What is the target? It is DNA recombination-mediator protein A (DprA) from bacteria, a protein that helps load RecA onto single-stranded DNA. The sequence used here may be only one domain of it.

Target sequence: MEISYLKQYNSNYPLALTQRLSSNAPESISAIGNLDILRNRKIGLFCSVKCPGHLILKAYDLAQALRQDNITVISGFQSPVERDCLNILLRGSQPIIICLARSMENMRLKSEYKKPLSDGCLLLLSPFINKPIRPTTATTIYRNRIVASLADSIVIIHAEPNGRIEQLSHEISAWQKPLYTFESSANDNLIGIGAKSLSIDKLSGYE

Where on it does the binder sit? The site joins several helices and loops. Target residues V49, I56, L57, P80 and V81 offer greasy surface. Around them lie positive charges (K50, R83, R134, R143, R164) and negative ones (E82, D84, E160).

What is the starting point? It is a 75-residue minibinder built from four helices.

Starting binder: MIEKLREKLDASVEEGLIFHLAYRAIKYAKGPDKIDEAIEEEVEALLEELGEADDKELFERLKRRIQEEVKKQLQ

Predicted starting complex, target first:
């Protein structure tokens, strides 16, 4: 599968990145797969590593509904709950964008990505060109900002208090980007900054 | 299994994470003889997320904990 490059000076570079990140926008983005997926309305998906069980179950319901409604989902798909959602989404044919926290240098494609890539239903992106060849804390944090910038609206399943996802939620709120979460006392930190209540039956109407 | 997963994850966040990764390893292994390989993949993914990918001691400790949990879930 051939690697494409989206460079800041080209018209195919996502404007959302420069609008949100300004001088911190990546100069070049590596891509494998169907670039047309970038034109779709996108829901961004995040969940902390630690997540209460009742929210994990709600995440399964959410991923199934996103699949059924053919909604384009963008995520790092790196934390355990995010990877659960990816496993569910990959059983369908809806568009998926995976944003990597590593360069594509010497990267092996997972076997489960081969058919969706061939079908034009999957796009892999990386804001990293040469390094690192494995995710780090810093590249994971930066990758999450790329995902949040590219997404039209954001769903946070759970943000552990004082963790990376909570810190990201403050930036999302400052951008006035639509932010949704499940109603739960475990998500009071998100509700407190203005996250709206997520309704699984209304996913296609999110702006 | 879903009901038991919920109860374990709500009981303790750390215990719930080990339970969750064991559940994933069993569910997504490429065969019964590939569960140890799936466990290693789960530990590697977790350590990458945590920024601890180079910690070989932590890898072996987490792998061992998840292997123990897999035995419980397969009983």
């Amino acid at each position: 599968m051939e690697i494409s490059y989206l460079k800041q000076y080209n018209s195919n570079y996502p404007l959302a990145l420069t609008q949100r990140l300004s001088s911190n926008a990546p100069e070049s983005i590596s891509a494998i797969g169907n670039l047309d997926i970038l034109r779709n309305r996108k829901i961004g998906l995040f969940c902390s590593v630690k997540c209460p069980g009742h929210l994990i179950l709600k995440a399964y319901d959410l991923a199934q509904a996103l699949r059924q409604d053919n909604i384009t989902v963008i995520s790092g798909f790196q934390s355990p709950v995010e990877r659960d959602c990816l496993n569910i989404l990959l059983r369908g044919s809806q568009p998926i964008i995976i944003c990597l926290a590593r360069s594509m240098e010497n990267m092996r494609l997972k076997s489960e990505y081969k058919k969706p890539l061939s079908d034009g239903c999957l796009l892999l992106l990386s804001p990293f060109i040469n390094k690192p060849i494995r995710p780090t804390t810093a590249t994971t944090i930066y990758r999450n900002r790329i995902v949040a910038s590219l997404a039209d609206s954001i769903v946070i399943i759970h943000a552990e208090p004082n963790g990376r996802i909570e810190q990201l939620s403050h930036e999302i709120s400052a951008w006035q980007k639509p932010l949704y979460t499940f109603e739960s006392s475990a998500n009071d930190n998100l509700i407190g900054i203005g996250a709206k209540s997520l309704s699984i039956d209304k996913l296609s109407g999110y702006e | 299994m879903i009901e038991k997963l919920r109860e374990k994850l709500d009981a303790s966040v750390e215990e719930g994470l080990i339970f969750h990764l064991a559940y994933r390893a069993i569910k997504y292994a490429k065969g019964p003889d590939k569960i140890d390989e799936a466990i290693e993949e789960e530990v590697e993914a977790l350590l990458e997320e945590l920024g601890e990918a180079d910690d070989k001691e932590l890898f072996e400790r987490l792998k061992r904990r998840i292997q123990e949990e897999v035995k419980k879930q397969l009983q």

How does it hold on? From helix 1, I2 and R6 lie on the target's L57, L9 covers G53 and I56, and D10 hydrogen-bonds to the backbone of G53. From helix 2, V13 rests on K50, L17 on V49, and H20 and L21 on P80, while R24 pairs with D84. Helix 3 brings acids: E42 pairs with R83, and E44 and E48 with R134.

How far can all this be trusted? The structures and the shifts in binding described here come from computer models; nobody has measured them.

### Step 1: helices 2 and 3

What happens if R24E/Y28W/E48A changes two residues on helix 2 and one on helix 3?

Computed binding goes down sharply, and the starting design remains the running best. R24 pairs with the target's D84 and hydrogen-bonds to N87, Y28 lies on N87, and E48 pairs with R134 and rests on P135. With the mutations, the model finds no placement it trusts. One likely factor is charge, since E24 would face D84 with the same sign, but the three changes can't be told apart.

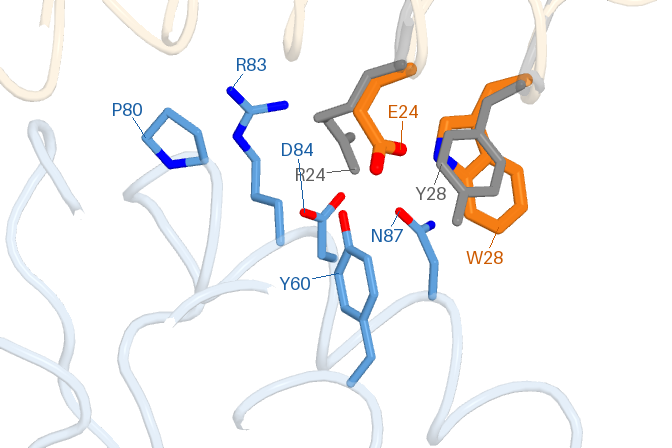
R24E and Y28W, laid onto the earlier design's pose, near target residues Y60, P80, R83, D84 and N87, with the old side chains gray, the new ones orange and the target blue. Throughout, dashed lines are the polar contacts of just the one model drawn; the text goes by what most predictions agree on, which may be fewer bonds.

### Step 2: helices 1 and 2

What does D10G/F19A do, trimming one side chain on helix 1 and another on helix 2?

The modelled interaction gets much weaker, so the running best is unchanged. D10's side chain hydrogen-bonds to the backbone of the target's G53, while F19 has no lasting contact with the target. After the change, the predicted complex is no longer dependable. Glycine has no side chain to make D10's bond, which probably hurts, though F19A may share the blame.

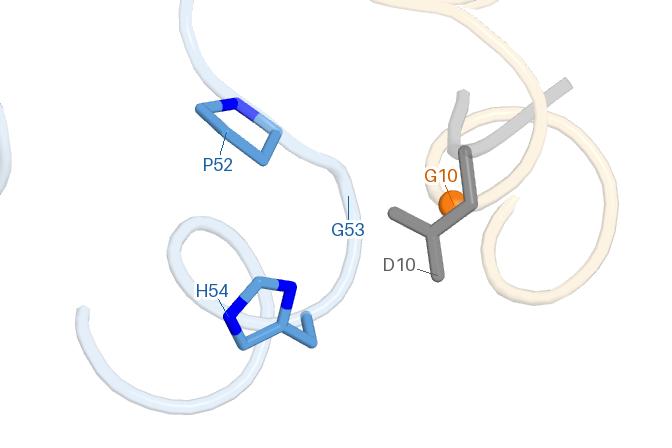
D10G, with target residues P52, G53 and H54.

### Step 3: the start of helix 2, and helix 3

Does it matter if E14A removes a charge on helix 2 while D36E lengthens an acid on helix 3?

In the model it matters a great deal: computed binding goes down by a large margin, and the mutations are dropped. Yet E14 only grazes the target's K50, and D36 has no stable partner there. The model loses its firm placement of the binder all the same. These slight contacts don't account for so large a drop.

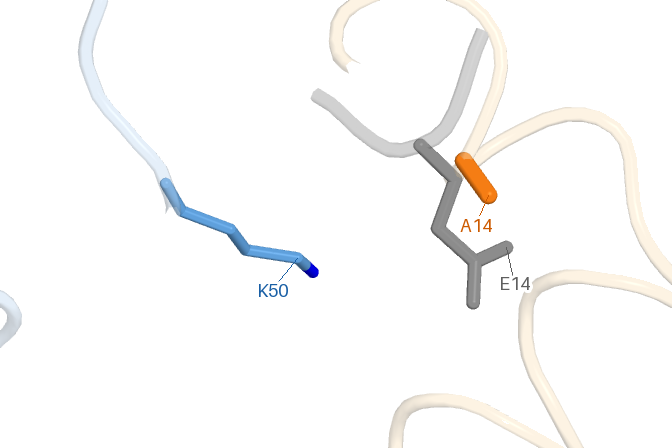
E14A, with target residue K50.

### Step 4: helices 2 and 4

What if V13D/R61D places new aspartates on helix 2 and helix 4?

Computed binding goes up strongly, and this design becomes the running best. V13 rests on the target's K50, and D13 still does, though it now also sits near E160, which carries the same charge. Residue 61 has no lasting target contact before or after. A negative side chain probably suits positive K50 better than valine does, enough to outweigh E160. Still, R61D arrives in the same step, so V13D can't claim the whole gain.

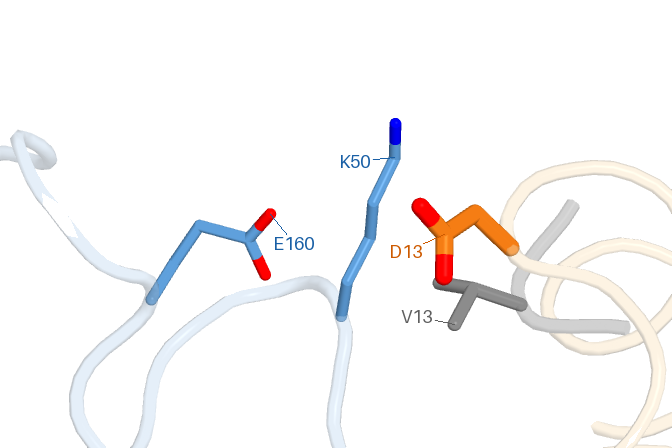
V13D, with target residues K50 and E160.

### Step 5: helix 1 and a loop

Can the new running best take R6K/K30E, a swap of like charges on helix 1 and a reversal of charge in a loop?

Not according to the model, where the interaction gets far weaker and the running best stays. In that design K30 hydrogen-bonds to the target's S111, and E30 finds no steady replacement. Position 6 has no lasting contact as either arginine or lysine. The lost bond to S111 may be part of the reason, but the pair is not separated.

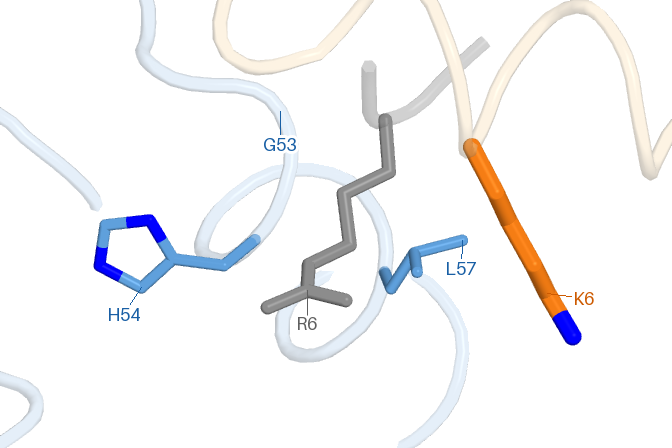
R6K, with target residues G53, H54 and L57.

### Step 6: a loop and helix 4

How does S12P/K72R fare, with one mutation in the loop between helices 1 and 2 and the other on helix 4?

Computed binding drops steeply, and neither mutation is kept. Neither S12 nor K72 has a lasting contact with the target, yet the altered binder no longer gets a placement the model can stand behind. The contacts offer no explanation.

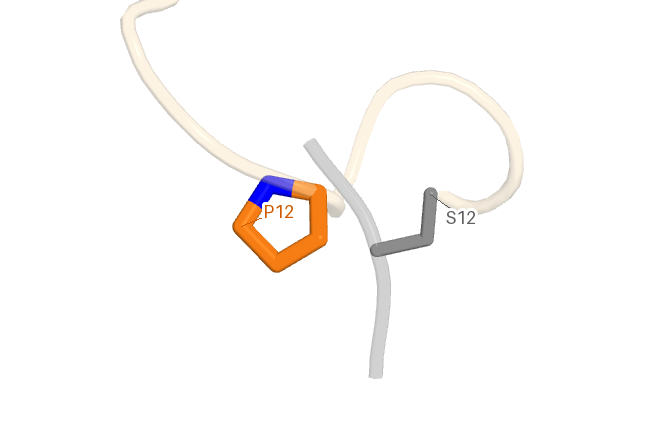
S12P, laid onto the earlier design's pose, with no target residue close enough to be drawn.

### Step 7: one charge on each of three helices

What follows from R6Q/R24K/E41K, which changes helices 1, 2 and 3 together?

The modelled interaction becomes much weaker, and the running best holds its place. R6 and E41 have no stable target contacts, but R24 pairs with D84, hydrogen-bonds to N87 and lies along R83 and D84. Once changed, the complex can't be modelled with confidence. K24 keeps the positive charge, so if this position is to blame, charge alone is not enough, and arginine's larger polar end may matter.

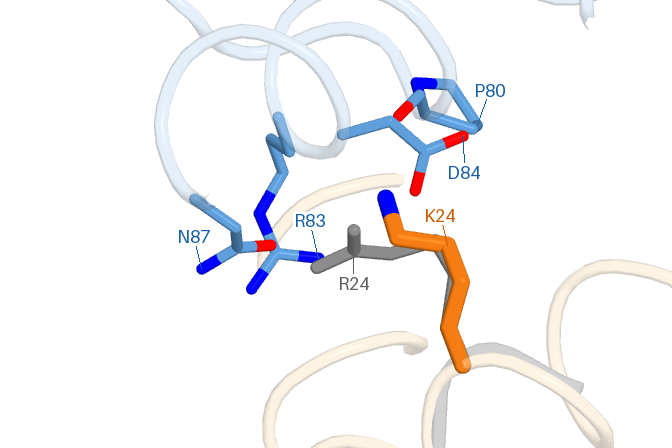
R24K, laid onto the earlier design's pose, with target residues P80, R83, D84 and N87.

### Step 8: helix 1 and a loop

What does D10G/D54F do, taking one acid from helix 1 and another from a loop?

It sends computed binding down by a large amount, so the running best carries on. D10 has no steady contact in this version of the binder, but D54 forms a salt bridge with the target's R134. No reliable arrangement survives the two changes. Phenylalanine has no charge to offer R134, a plausible part of the loss, though D10G is present too.

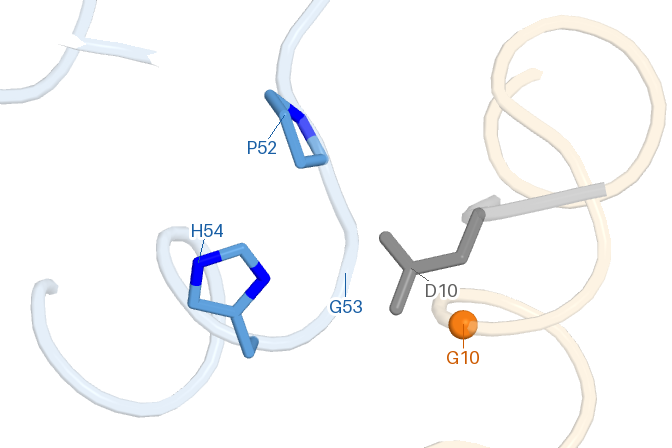
D10G, with target residues P52, G53 and H54.

### Step 9: helices 1 and 3

Is there room for larger aromatic side chains, with L5F on helix 1 and L46W on helix 3, made as L5F/L46W?

The model suggests not: the interaction weakens greatly, and the mutations are set aside. L5 has no lasting target contact, while L46 rests on the target's V49. The model can't place the changed binder with any certainty. Tryptophan is much bigger than leucine and may crowd V49, but L5F could also contribute.

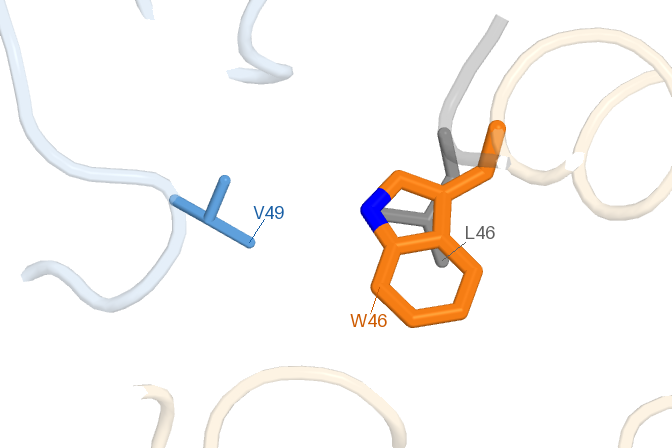
L46W, with target residue V49.

### Step 10: helix 1 and a loop

What if D10L/K30H puts a greasy residue on helix 1 and a histidine in the loop?

Computed binding goes down, though less drastically than in the step before, and the running best is kept. Position 10 has no steady contact before or after. K30's hydrogen bond to the target's S111 gives way to a faint touch on S111 and E112. E48 gains a hydrogen bond to Q78, which does not make up the difference. The weaker hold on S111 may contribute.

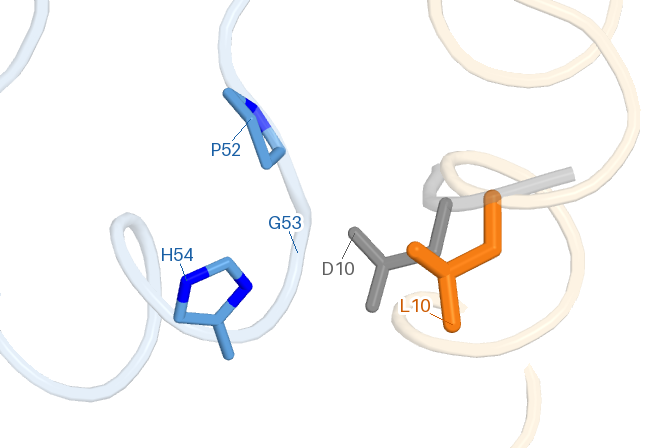
D10L, with target residues P52, G53 and H54.

### Step 11: helix 1, a loop and helix 3

How does the binder respond to D10G/K30R/E48K, which includes a reversal of charge on helix 3?

The modelled interaction gets far weaker, and the running best doesn't move. K30 hydrogen-bonds to the target's S111, E48 rests on P135, and D10 has no lasting contact. With all three altered, the predicted pose can't be relied on. K48 would bring a positive charge towards the region of R134, which is probably unwelcome, but nothing here isolates it.

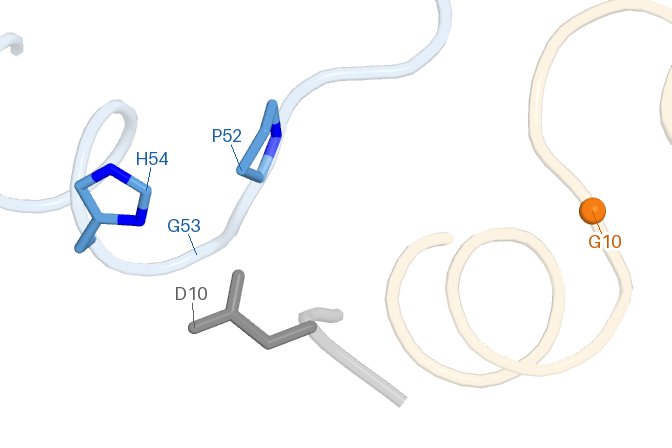
D10G, laid onto the earlier design's pose, with target residues P52, G53 and H54.

### Step 12: helices 2 and 4

Can A25V/I66V/Q67R, one mutation on helix 2 and two on helix 4, change anything at the interface?

Computed binding goes up plainly, and this design becomes the running best. None of the three positions has a steady target contact before or after. The one reported gain is elsewhere: L50, on helix 3, now rests on the target's V49. That extra greasy contact may help, but how the mutations bring it about is not clear, nor which of them matters.

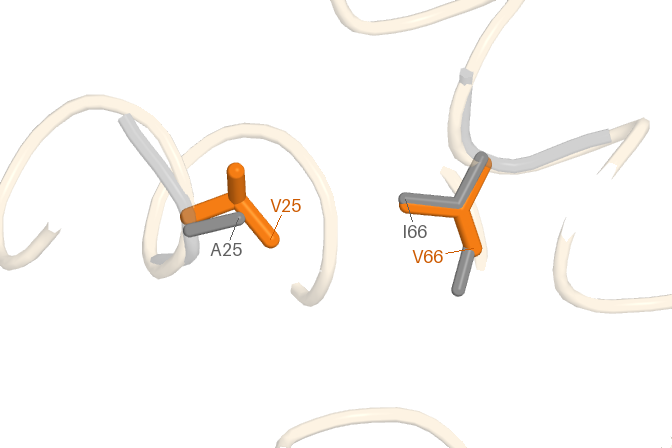
A25V and I66V, with no target residue close enough to be drawn.

### Step 13: helices 2 and 3

What does L17I/V43A do, reshaping one greasy side chain and shrinking another?

It lowers computed binding, and the running best remains. I17 still rests on the target's V49, as L17 does, and residue 43 has no lasting contact either way. Elsewhere, R24 no longer lies against D84, and E49 moves out of reach of like-charged E82. Losing R24's contact may explain some of the drop, but the cause is unproven.

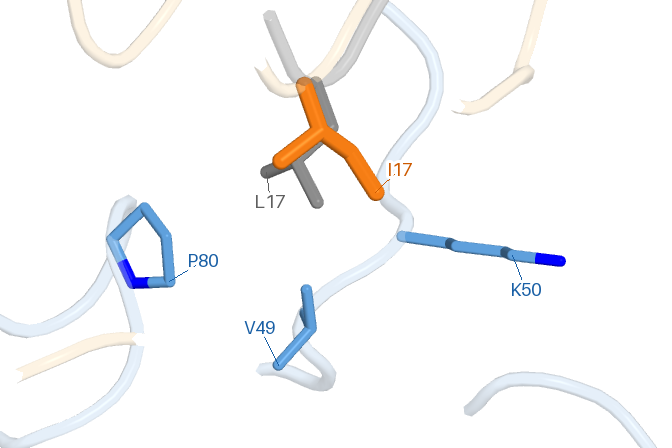
L17I, with target residues V49, K50 and P80.

### Step 14: helices 2 and 3

What if Y23L/L46I takes an aromatic ring from helix 2 and reshapes a greasy residue on helix 3?

The modelled interaction weakens severely, and both mutations are discarded. Y23 just brushes the target's Y60, and L46 rests on V49. No trustworthy pose comes back. Isoleucine is the same size as leucine, so bulk can't be the whole story at position 46. Its different shape may matter, or the lost ring may.

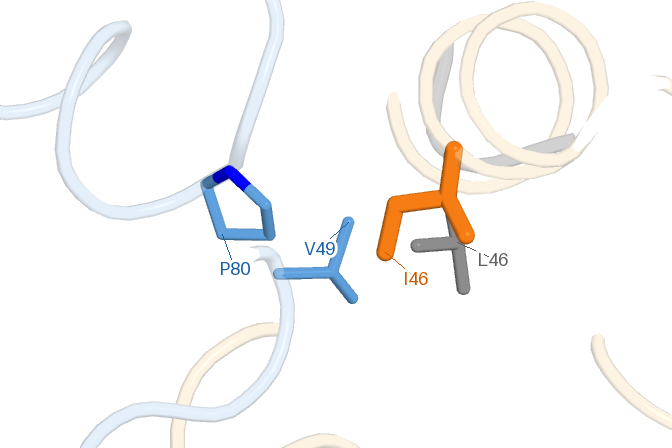
L46I, laid onto the earlier design's pose, with target residues V49 and P80.

### Step 15: helices 1 and 2, and a loop

Does R6K/L17I/E52L suit the running best, with changes on helix 1, helix 2 and a loop?

It doesn't in the model: computed binding goes down, and the running best stands. Here R6 lies along the target's G53, H54 and L57, and K6 loses that contact. D10's hydrogen bond to the backbone of G53 goes too. I17 still rests on V49, and position 52 has no steady contact in either form. The lost hold around G53 is a likely factor, though not an isolated one.

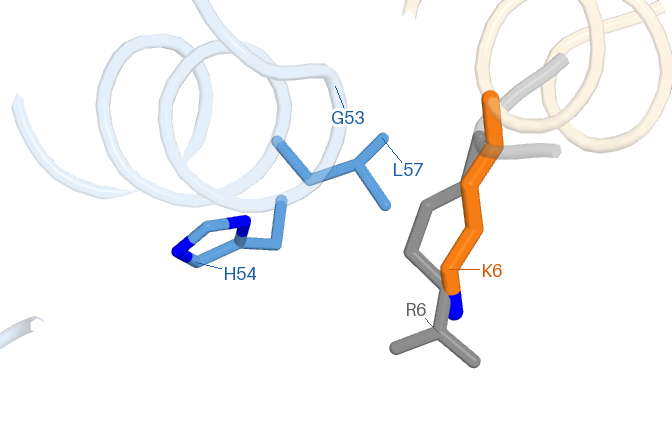
R6K, with target residues G53, H54 and L57.

### The overall best

Which design comes out on top? It is the one from step 12, carrying V13D/R61D and A25V/I66V/Q67R. Its computed binding is far above that of the start, and its predicted interface is confident.

Final binder: MIEKLREKLDASDEEGLIFHLAYRVIKYAKGPDKIDEAIEEEVEALLEELGEADDKELFEDLKRRVREEVKKQLQ

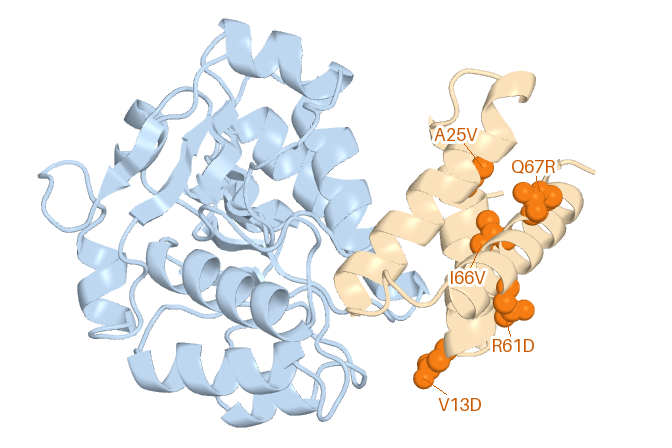
The whole final complex, with the target pale blue, the binder pale orange and the side chains that differ from the start as orange spheres.

### What this target wants

Which positions carry the interface, and what do they need? On helix 1, the predictions favor arginine at 6, beside G53, H54 and L57, and aspartate at 10, which can bond to the backbone of G53. Every replacement tried at either position belongs to a step that loses, though always with other mutations.

On helix 2, they favor arginine at 24 to serve D84 and N87 together; both glutamate and lysine appear only in losing steps. Aspartate at 13, beside K50, belongs to the largest gain, shared with R61D. Around V49, leucine looks best at 17 and 46, and L50 adds to that greasy patch.

Acids suit the positive side of the site: E42 near R83, and E44, E48 and D54 near R134. In the loop, lysine at 30 looks better than glutamate, histidine or arginine.

What should be avoided? The predictions speak against glycine at 10, a lost or reversed charge at 48, and tryptophan or isoleucine at 46, each with the doubt that comes from combined mutations. They also warn against treating residues far from the target as free to change: S12P/K72R loses heavily without touching it, while A25V/I66V/Q67R gains. Whether any of these designs binds in reality is still unknown.